# A nanobody against a cyanobacterial DUF5678 protein

Our target was a DUF5678 domain-containing protein from Cyanophyceae, or possibly one domain of it.

Target sequence: MILNSLNEARSVVINTLAGKEKGLVFLGKTFVADKSYNSLDEAIAACRQDLDLGLAVLITPDANKFRIWVLVPNQMILQAA

Starting nanobody: DVQLVESGGGLVQPGGSLRLSCAASGFTISTYLMGWFRQAPGKEREFIGAILSSLGRTFYAVSVKGRFTISRDNSKNTLYLQMNSLRPEDTAVYYCAATDIYSDSSAGDFDYWGQGTLVTVSS

Folding the sequences together gives this model.
């Protein structure tokens, strides 16, 4: 799914088993930051198959770039580390 | 008919290596969240790592980071766990798991599980 703005989601810091990650909460689902790209077309091309699969990924504007966010397994998210 | 079948477990000496396989049927693994878990005797099931989306982003538990590698072969619809520098505490039944990202349930819950394959690390 492609969002017009980060304001459509809640920005969070996620405590994962691998450490703290930059994240989003959107429609009750949690996503972690992945790569960013200079253009929307490049971001779409990098994750085209995932964009066809419901909420597997999000693309958002992020500063002057476009960032991919990837769905996180619940087992990766620590409630009280 | 989603099915996950692990194989490649066995007896290995400390410091050795094994590669586990998870053959998937009924779905395309590149379109699911795929993960590995293990359960040692008398212990709770432990998350090892996951490979997320077709982008192939991987996550590892601290206990295995730098020693274990998750990969997949989409042409064989198979997930792999390469285990290096094995230790006696890695002895466990190893499970692969998958989450259906089209499900309305909480994202990141693993819905499908294999039967497990036993890994024993001993002299």
């Amino acid at each position: 799914m492609i969002l017009n703005s980060l304001n459509e989601a809640r920005s969070v810091v996620i405590n994962t088993l691998a450490g703290k990650e930059k994240g989003l909460v959107f429609l009750g689902k949690t996503f972690v930051a992945d790569k960013s790209y200079n253009s929307l077309d490049e971001a779409i091309a990098a994750c085209r198959q995932d964009l066809d699969l419901g909420l597997a990924v999000l693309i958002t504007p992020d500063a002057n770039k476009f960032r991919i966010w990837v769905l996180v397994p619940n087992q990766m998210i620590l409630q009280a580390a | 008919d989603v099915q996950l079948v692990e194989s490649g477990g066995g007896l290995v000496q400390p410091g050795g290596s094994l590669r586990l396989s998870c053959a998937a049927s009924g779905f395309t693994i590149s379109t699911y969240l795929m993960g590995w878990f293990r359960q040692a005797p008398g212990k709770e099931r432990e998350f090892i790592g996951a490979i997320l989306s077709s982008l192939g982003r991987t996550f590892y538990a601290v206990s295995v980071k730098g020693r274990f590698t998750i990969s997949r072969d989409n042409s064989k619809n198979t997930l792999y766990l390469q285990m290096n520098s094995l230790r006696p505490e890695d002895t466990a039944v190893y499970y692969c798991a998958a989450t259906d990202i089209y499900s309305d349930s909480s994202a990141g819950d693993f819905d499908y599980w294999g039967q497990g394959t036993l890994v024993t690390v001993s002299s």

Numbering runs sequentially along each chain, without an antibody scheme. The site on the target included a helix bearing Cys47, Gln49 and Asp50, the loop around Leu53, and a stretch from Val70 to Leu78, with Leu17, Ala18, Glu21 and Val32 alongside.

All structures and outcomes here were computer predictions, with nothing measured at the bench. Each variant was built from, and compared with, the best design so far, which I'll call the parent.

## The CDR3 and CDR2 loops

The first change, serine 106 to tyrosine in CDR3, was predicted to be neutral. Serine had no steady partner, and the ring only grazed target Asn74, while framework Phe37 lost contact with target Gln75.

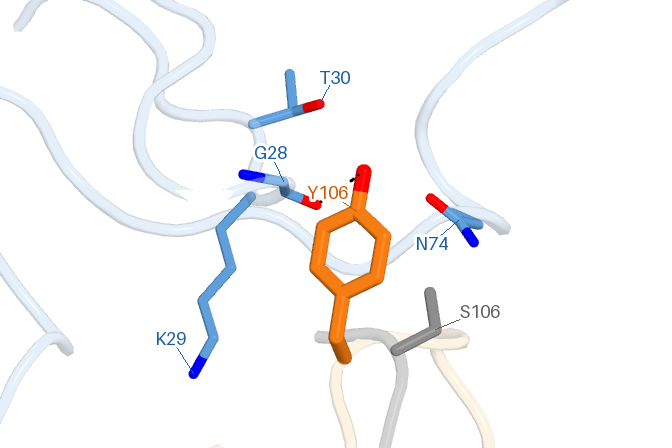
Serine 106 (gray) to tyrosine (orange), with target residues including Lys29 and Asn74 in blue. Each close-up shows one of several predicted models, with close polar atoms joined by dashes; only those that persist from model to model count as bonds in the text.

In CDR2, leucine 52 to valine was expected to leave binding about the same. Leucine lay against target Val70 and Pro73; the shorter valine kept only Val70, which apparently sufficed.

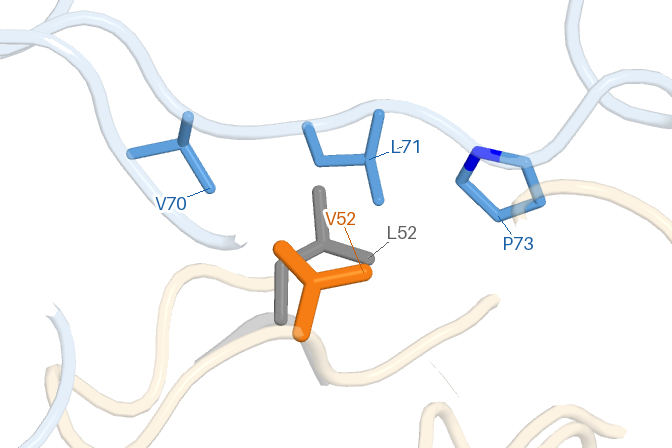
Leucine 52 to valine, beside target Val70, Leu71 and Pro73.

Phenylalanine 110 to arginine, in CDR3, was predicted to be deleterious. The ring had rested on target Pro73 and Gln75, and the variant could not be placed confidently. A flexible, charged chain was probably a poor substitute for that flat nonpolar surface.

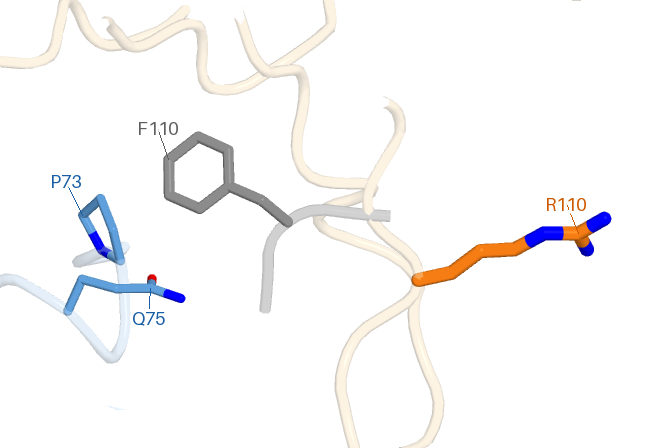
Phenylalanine 110 to arginine, overlaid on the parent's pose, with target Pro73 and Gln75.

Changing CDR3 tyrosine 102 to tryptophan made little predicted difference. Tryptophan still leaned on target Leu53 but lost tyrosine's hydrogen bond to the target backbone at Asp52, suggesting that bond was dispensable.

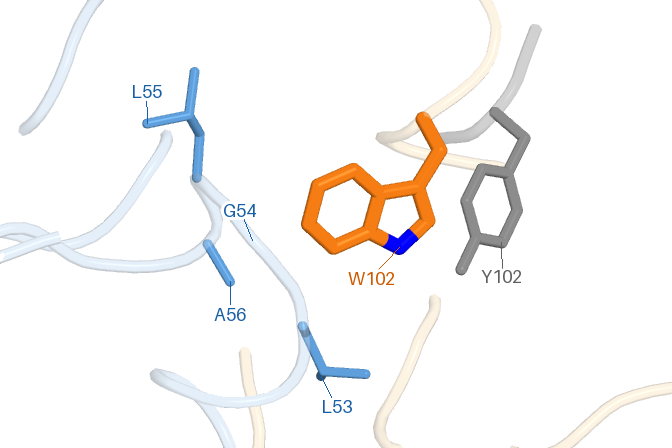
Tyrosine 102 to tryptophan, near target Leu53 through Ala56.

Alanine 107 to asparagine, in the same loop, came out neutral in the prediction. Alanine had touched target Lys29 and bonded through its backbone to target Asn74. Asparagine only brushed both, but binder Asp109 gained packing against that same Asn74, perhaps compensating.

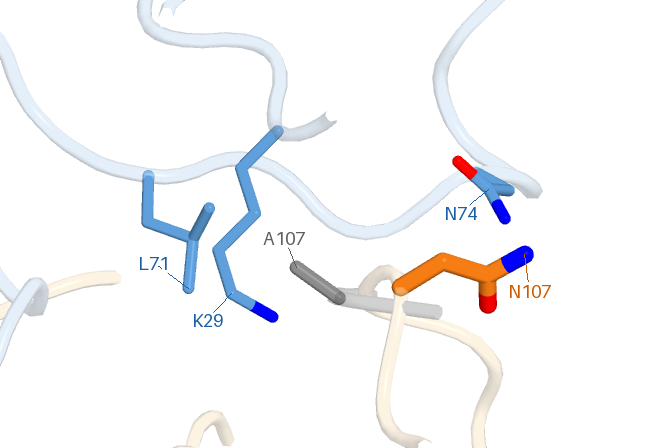
Alanine 107 to asparagine, with target Lys29, Leu71 and Asn74.

Tyrosine 102 to serine was predicted to be neutral. Removing the ring cost both the bond to target Asp52 and the packing against target Leu53, so this parent seemed to depend on neither.

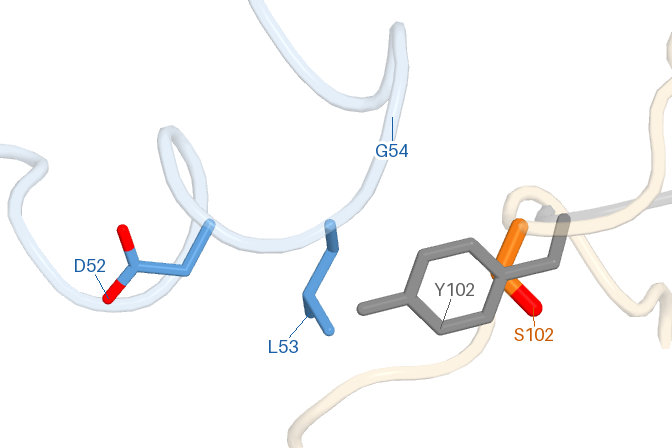
Tyrosine 102 to serine, beside target Asp52, Leu53 and Gly54.

With serine 106 to threonine, the expected binding was much the same. Neither small hydroxyl residue engaged the target steadily, and a backbone hydrogen bond between binder Gly108 and target Asn74 disappeared without evident cost.

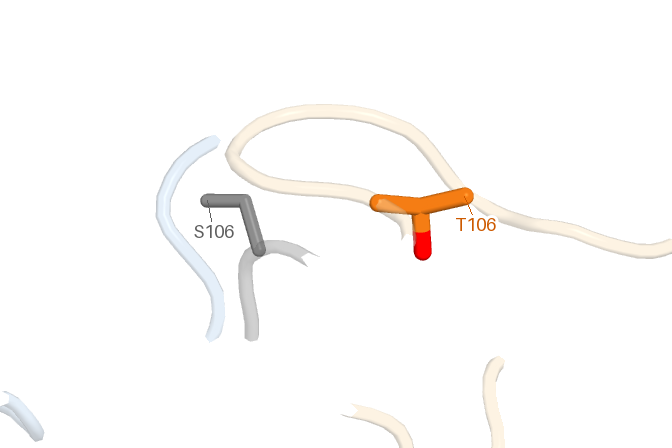
Serine 106 to threonine, with no target residue close enough to draw.

Phenylalanine 110 to aspartate was expected to give a weaker binder. In place of the ring's fit against target Pro73 and Gln75, no reliable binding arrangement emerged. Both charges had now fared poorly here, which pointed to the missing ring more than the sign of the charge.

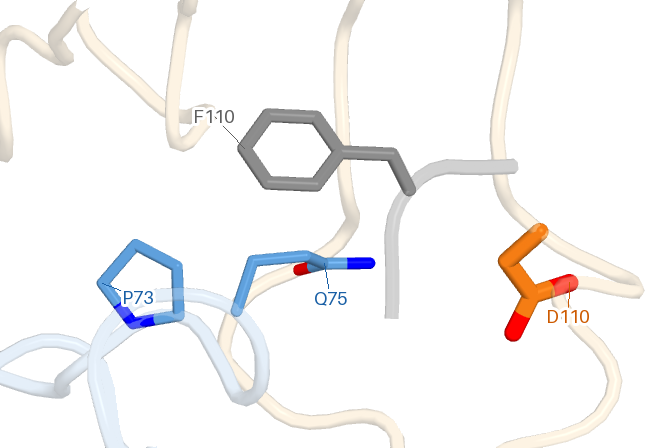
Phenylalanine 110 to aspartate, overlaid on the parent's pose, with target Pro73 and Gln75.

Back in CDR2, leucine 55 to glycine was predicted to be neutral. Packing against target Cys47 and a backbone hydrogen bond to target Asp50 both vanished. Binder Phe59 picked up target Val72, possibly offsetting the loss. The starting design remained the parent.

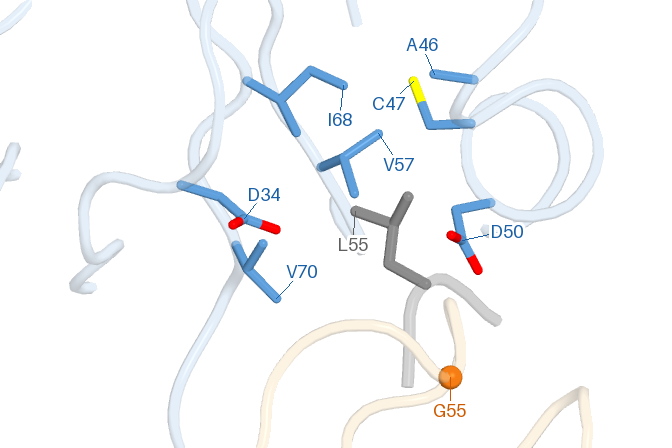
Leucine 55 to glycine, near target Cys47, Asp50 and Val70.

## The Asp50 helix and the Gln75 surface

Serine 30 to arginine, in CDR1, was expected to make a far stronger binder, and it became the parent. Serine had scarcely reached target Asp50, whereas arginine lay against target Leu53. Arginine's long stem can cover nonpolar surface while its charge stays in water, which may have helped.

The whole nanobody also shifted. Its Leu33, Phe47 and Leu55 gained packing against target Met76, Ala18 and Asp50, respectively, while its Phe37, Ser54 and Ile101 gave up contacts. The benefit may therefore have been spread across the interface.

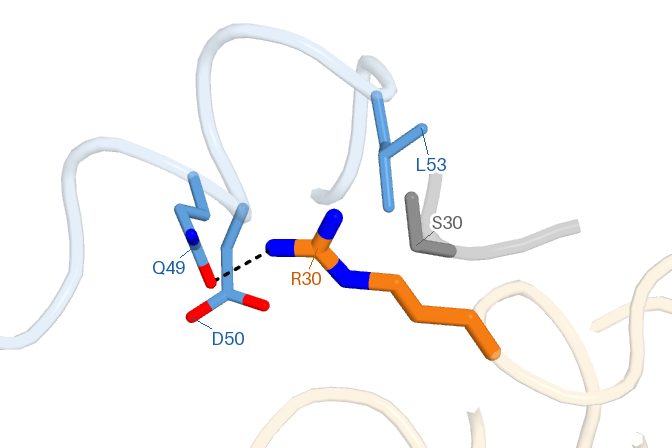
Serine 30 to arginine, with target Gln49, Asp50 and Leu53.

On that parent, serine 103 to leucine in CDR3 was predicted to be deleterious. Serine had hydrogen-bonded to target Gln75. Leucine instead met target Met1, Leu27 and Ala56 and made new backbone bonds, but the pose moved and the packing just gained by binder Leu33, Phe47 and Leu55 disappeared. The new contacts apparently did not repay those losses.

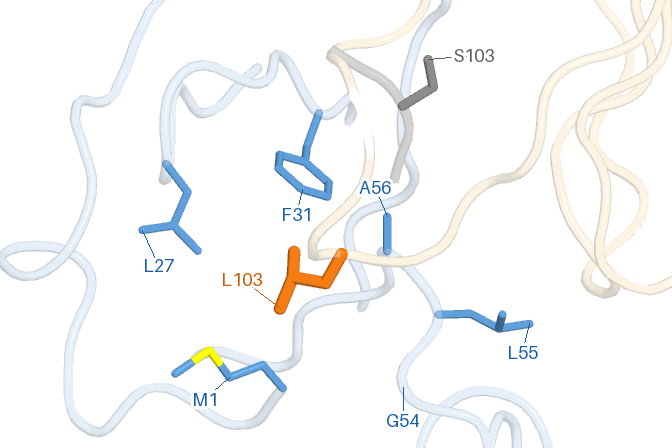
Serine 103 to leucine, near target Met1, Leu27, Gly54 and Ala56.

A far weaker binder was expected from phenylalanine 110 to asparagine. The amide hydrogen-bonded to target Gln75, where the ring had packed, and in the shifted pose binder Phe47, Leu55 and Thr99 lost contacts. As with arginine and aspartate, a polar group seemed unable to replace the ring.

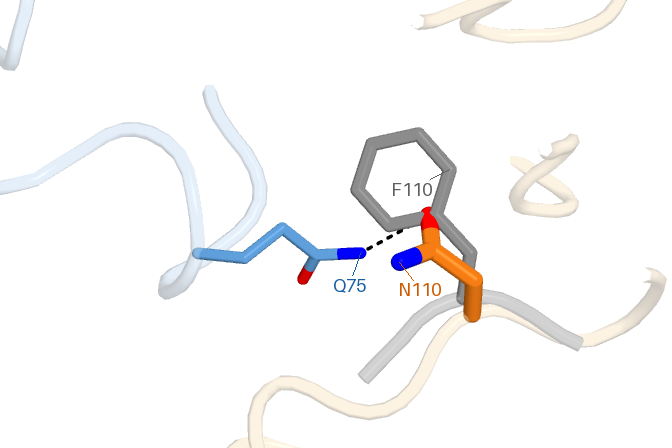
Phenylalanine 110 to asparagine, beside target Gln75.

Leucine 55 to valine, in CDR2, was predicted to be beneficial and joined Arg30 in the parent. Leucine had been lying against target Asp50 and Val70; valine settled on target Cys47, while binder Ile101 traded target Pro73 for Ala56. A compact, branched side chain may have fitted better beside the helix.

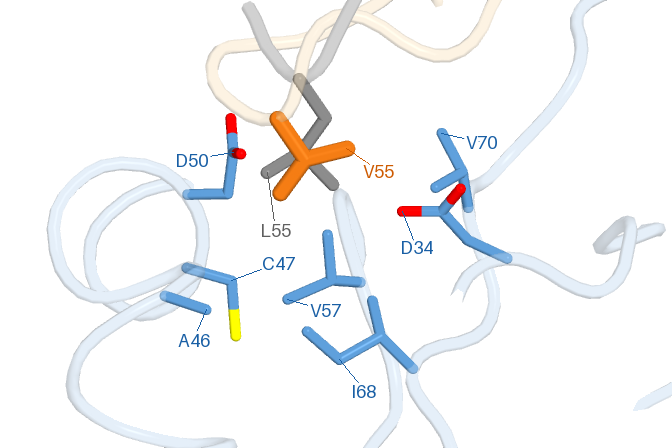
Leucine 55 to valine, near target Cys47, Asp50 and Val70.

## Around target Pro73 to Met76

Aspartate 111 to tyrosine, in CDR3, was predicted to be strongly deleterious. Aspartate only skimmed target Gln75 and tyrosine found no steady partner, so direct contacts explained little. The damage was probably indirect: the pose shifted, separating binder Leu33 from target Met76 and binder Phe47 from target Ala18, and breaking binder Thr99's hydrogen bond to target Gln75.

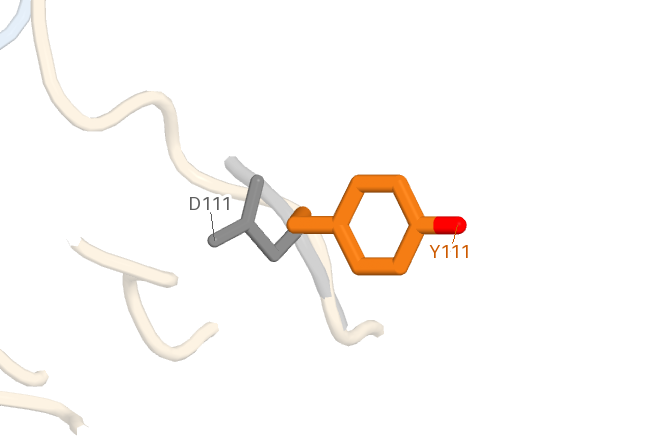
Aspartate 111 to tyrosine, with no target residue close enough to draw.

Serine 106 to proline left predicted binding essentially unchanged. Both residues lightly touched target Asn74 and Gln75, although binder Arg30 lost a hydrogen bond it had been making to target Gln49. This peripheral position tolerated even proline's constrained backbone.

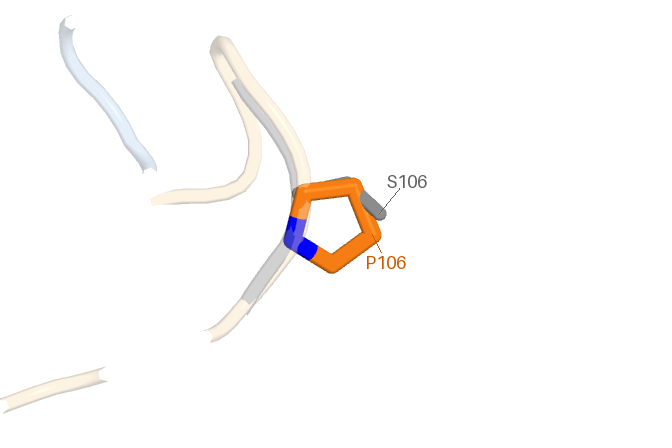
Serine 106 to proline, with no target residue near enough to show.

In CDR1, leucine 33 to phenylalanine was expected to yield a weaker binder. Both side chains sat against target Pro73 and Met76, and binder Phe59 even gained target Val72. The contacts did not explain the result, though the larger ring may have fitted less comfortably.

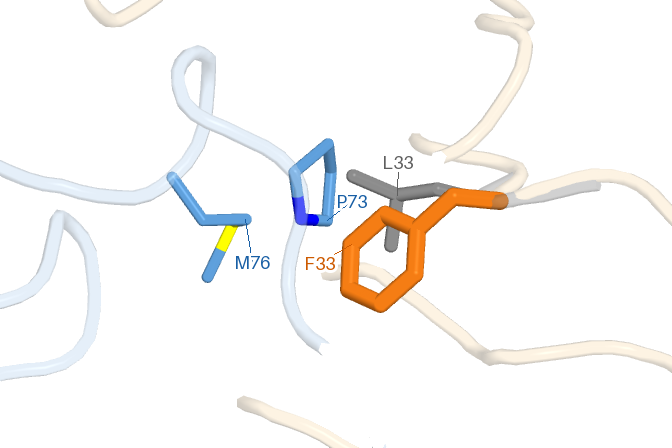
Leucine 33 to phenylalanine, beside target Pro73 and Met76.

For aspartate 104 to asparagine, in CDR3, the prediction was neutral. Faint contact with target Asn74 and Gln75 became a hydrogen bond to the former, while binder Arg30 lost its bond to target Gln49, perhaps an even exchange.

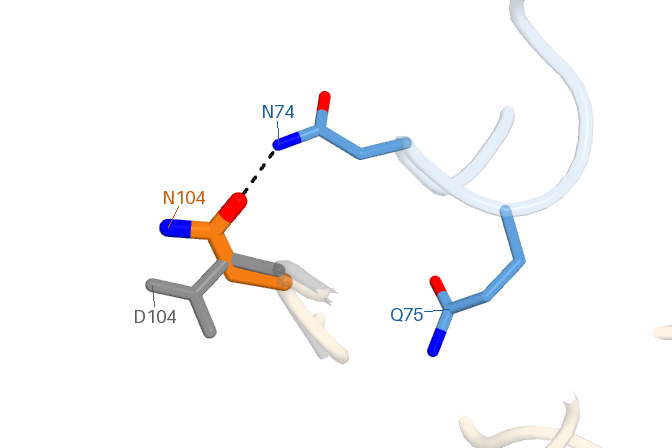
Aspartate 104 to asparagine, with target Asn74 and Gln75.

## CDR3 beside target Ala56 and Leu71

Isoleucine 101 to leucine was expected to produce a far weaker binder. Isoleucine had nestled against target Ala56 and Leu71, and the variant had no dependable placement. Since these isomers are similarly hydrophobic, the position of the branch probably mattered, either for packing or for loop shape.

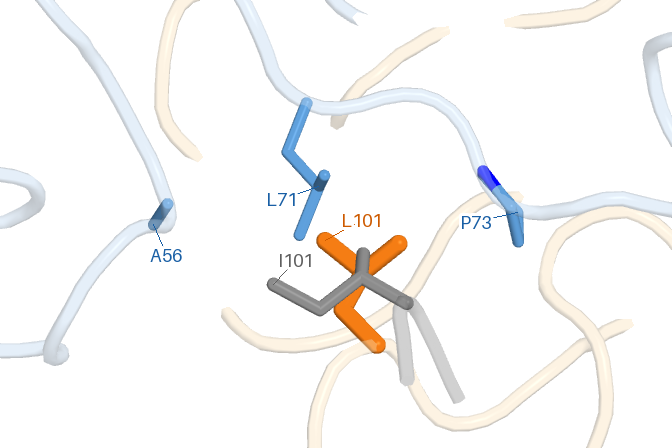
Isoleucine 101 to leucine, overlaid on the parent's pose, with target Ala56, Leu71 and Pro73.

Tyrosine 102 to threonine was predicted to be strongly deleterious. In this parent, tyrosine bonded to the backbone of target Leu53 and rested on target Leu71. Threonine held neither, and binder Arg30 lost its bond to target Gln49. Serine had been tolerated here earlier, so the tyrosine may have become important once the pose and its partners changed, although threonine's branching could also have contributed.

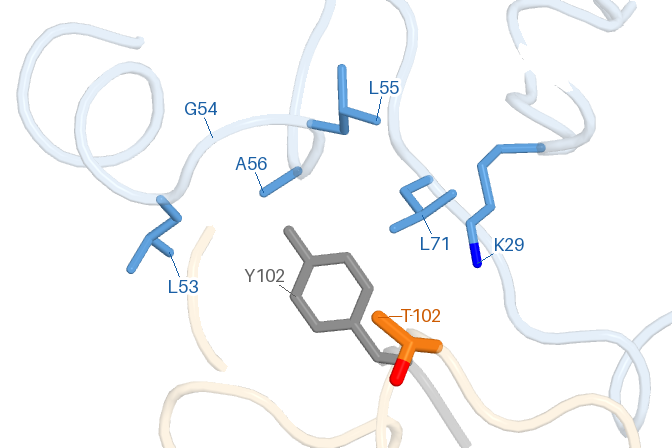
Tyrosine 102 to threonine, near target Leu53, Ala56 and Leu71.

## The whole interface

The best design carried serine 30 to arginine and leucine 55 to valine. It was expected to be a far stronger binder than the start, with moderate confidence in its modelled interface.

Final sequence: DVQLVESGGGLVQPGGSLRLSCAASGFTIRTYLMGWFRQAPGKEREFIGAILSSVGRTFYAVSVKGRFTISRDNSKNTLYLQMNSLRPEDTAVYYCAATDIYSDSSAGDFDYWGQGTLVTVSS

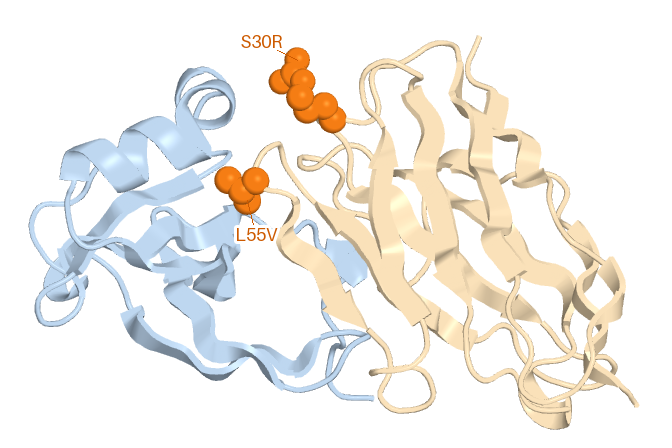
The final complex, with the target pale blue, the binder pale orange, and binder Arg30 and Val55 as orange spheres.

So what did this target want? Along its Gln49 and Cys47 helix, the predictions favored a long arginine at binder position 30 and a compact valine at 55. In CDR3 they favored the branching of Ile101 against target Ala56 and Leu71, the ring and hydroxyl of Tyr102 in the final pose, and both a nonpolar ring at 110 and a small hydrogen-bonding serine at 103 against target Gln75. Leucine was preferred to phenylalanine at binder position 33.

Other contacts in the final model went untested. Binder Ser53 and Ser54 hydrogen-bonded to target Asp50, binder Arg57 formed salt bridges with target Glu21 and Asp34, and binder Phe47 and Phe59 covered target Ala18 and Met76.

Binder positions 52, 104, 106 and 107 accepted the changes tried, without gain. The predictions disfavored charged or polar replacements at 110, leucine at 101 or 103, threonine at 102, and tyrosine in place of Asp111, even though that aspartate hardly met the target.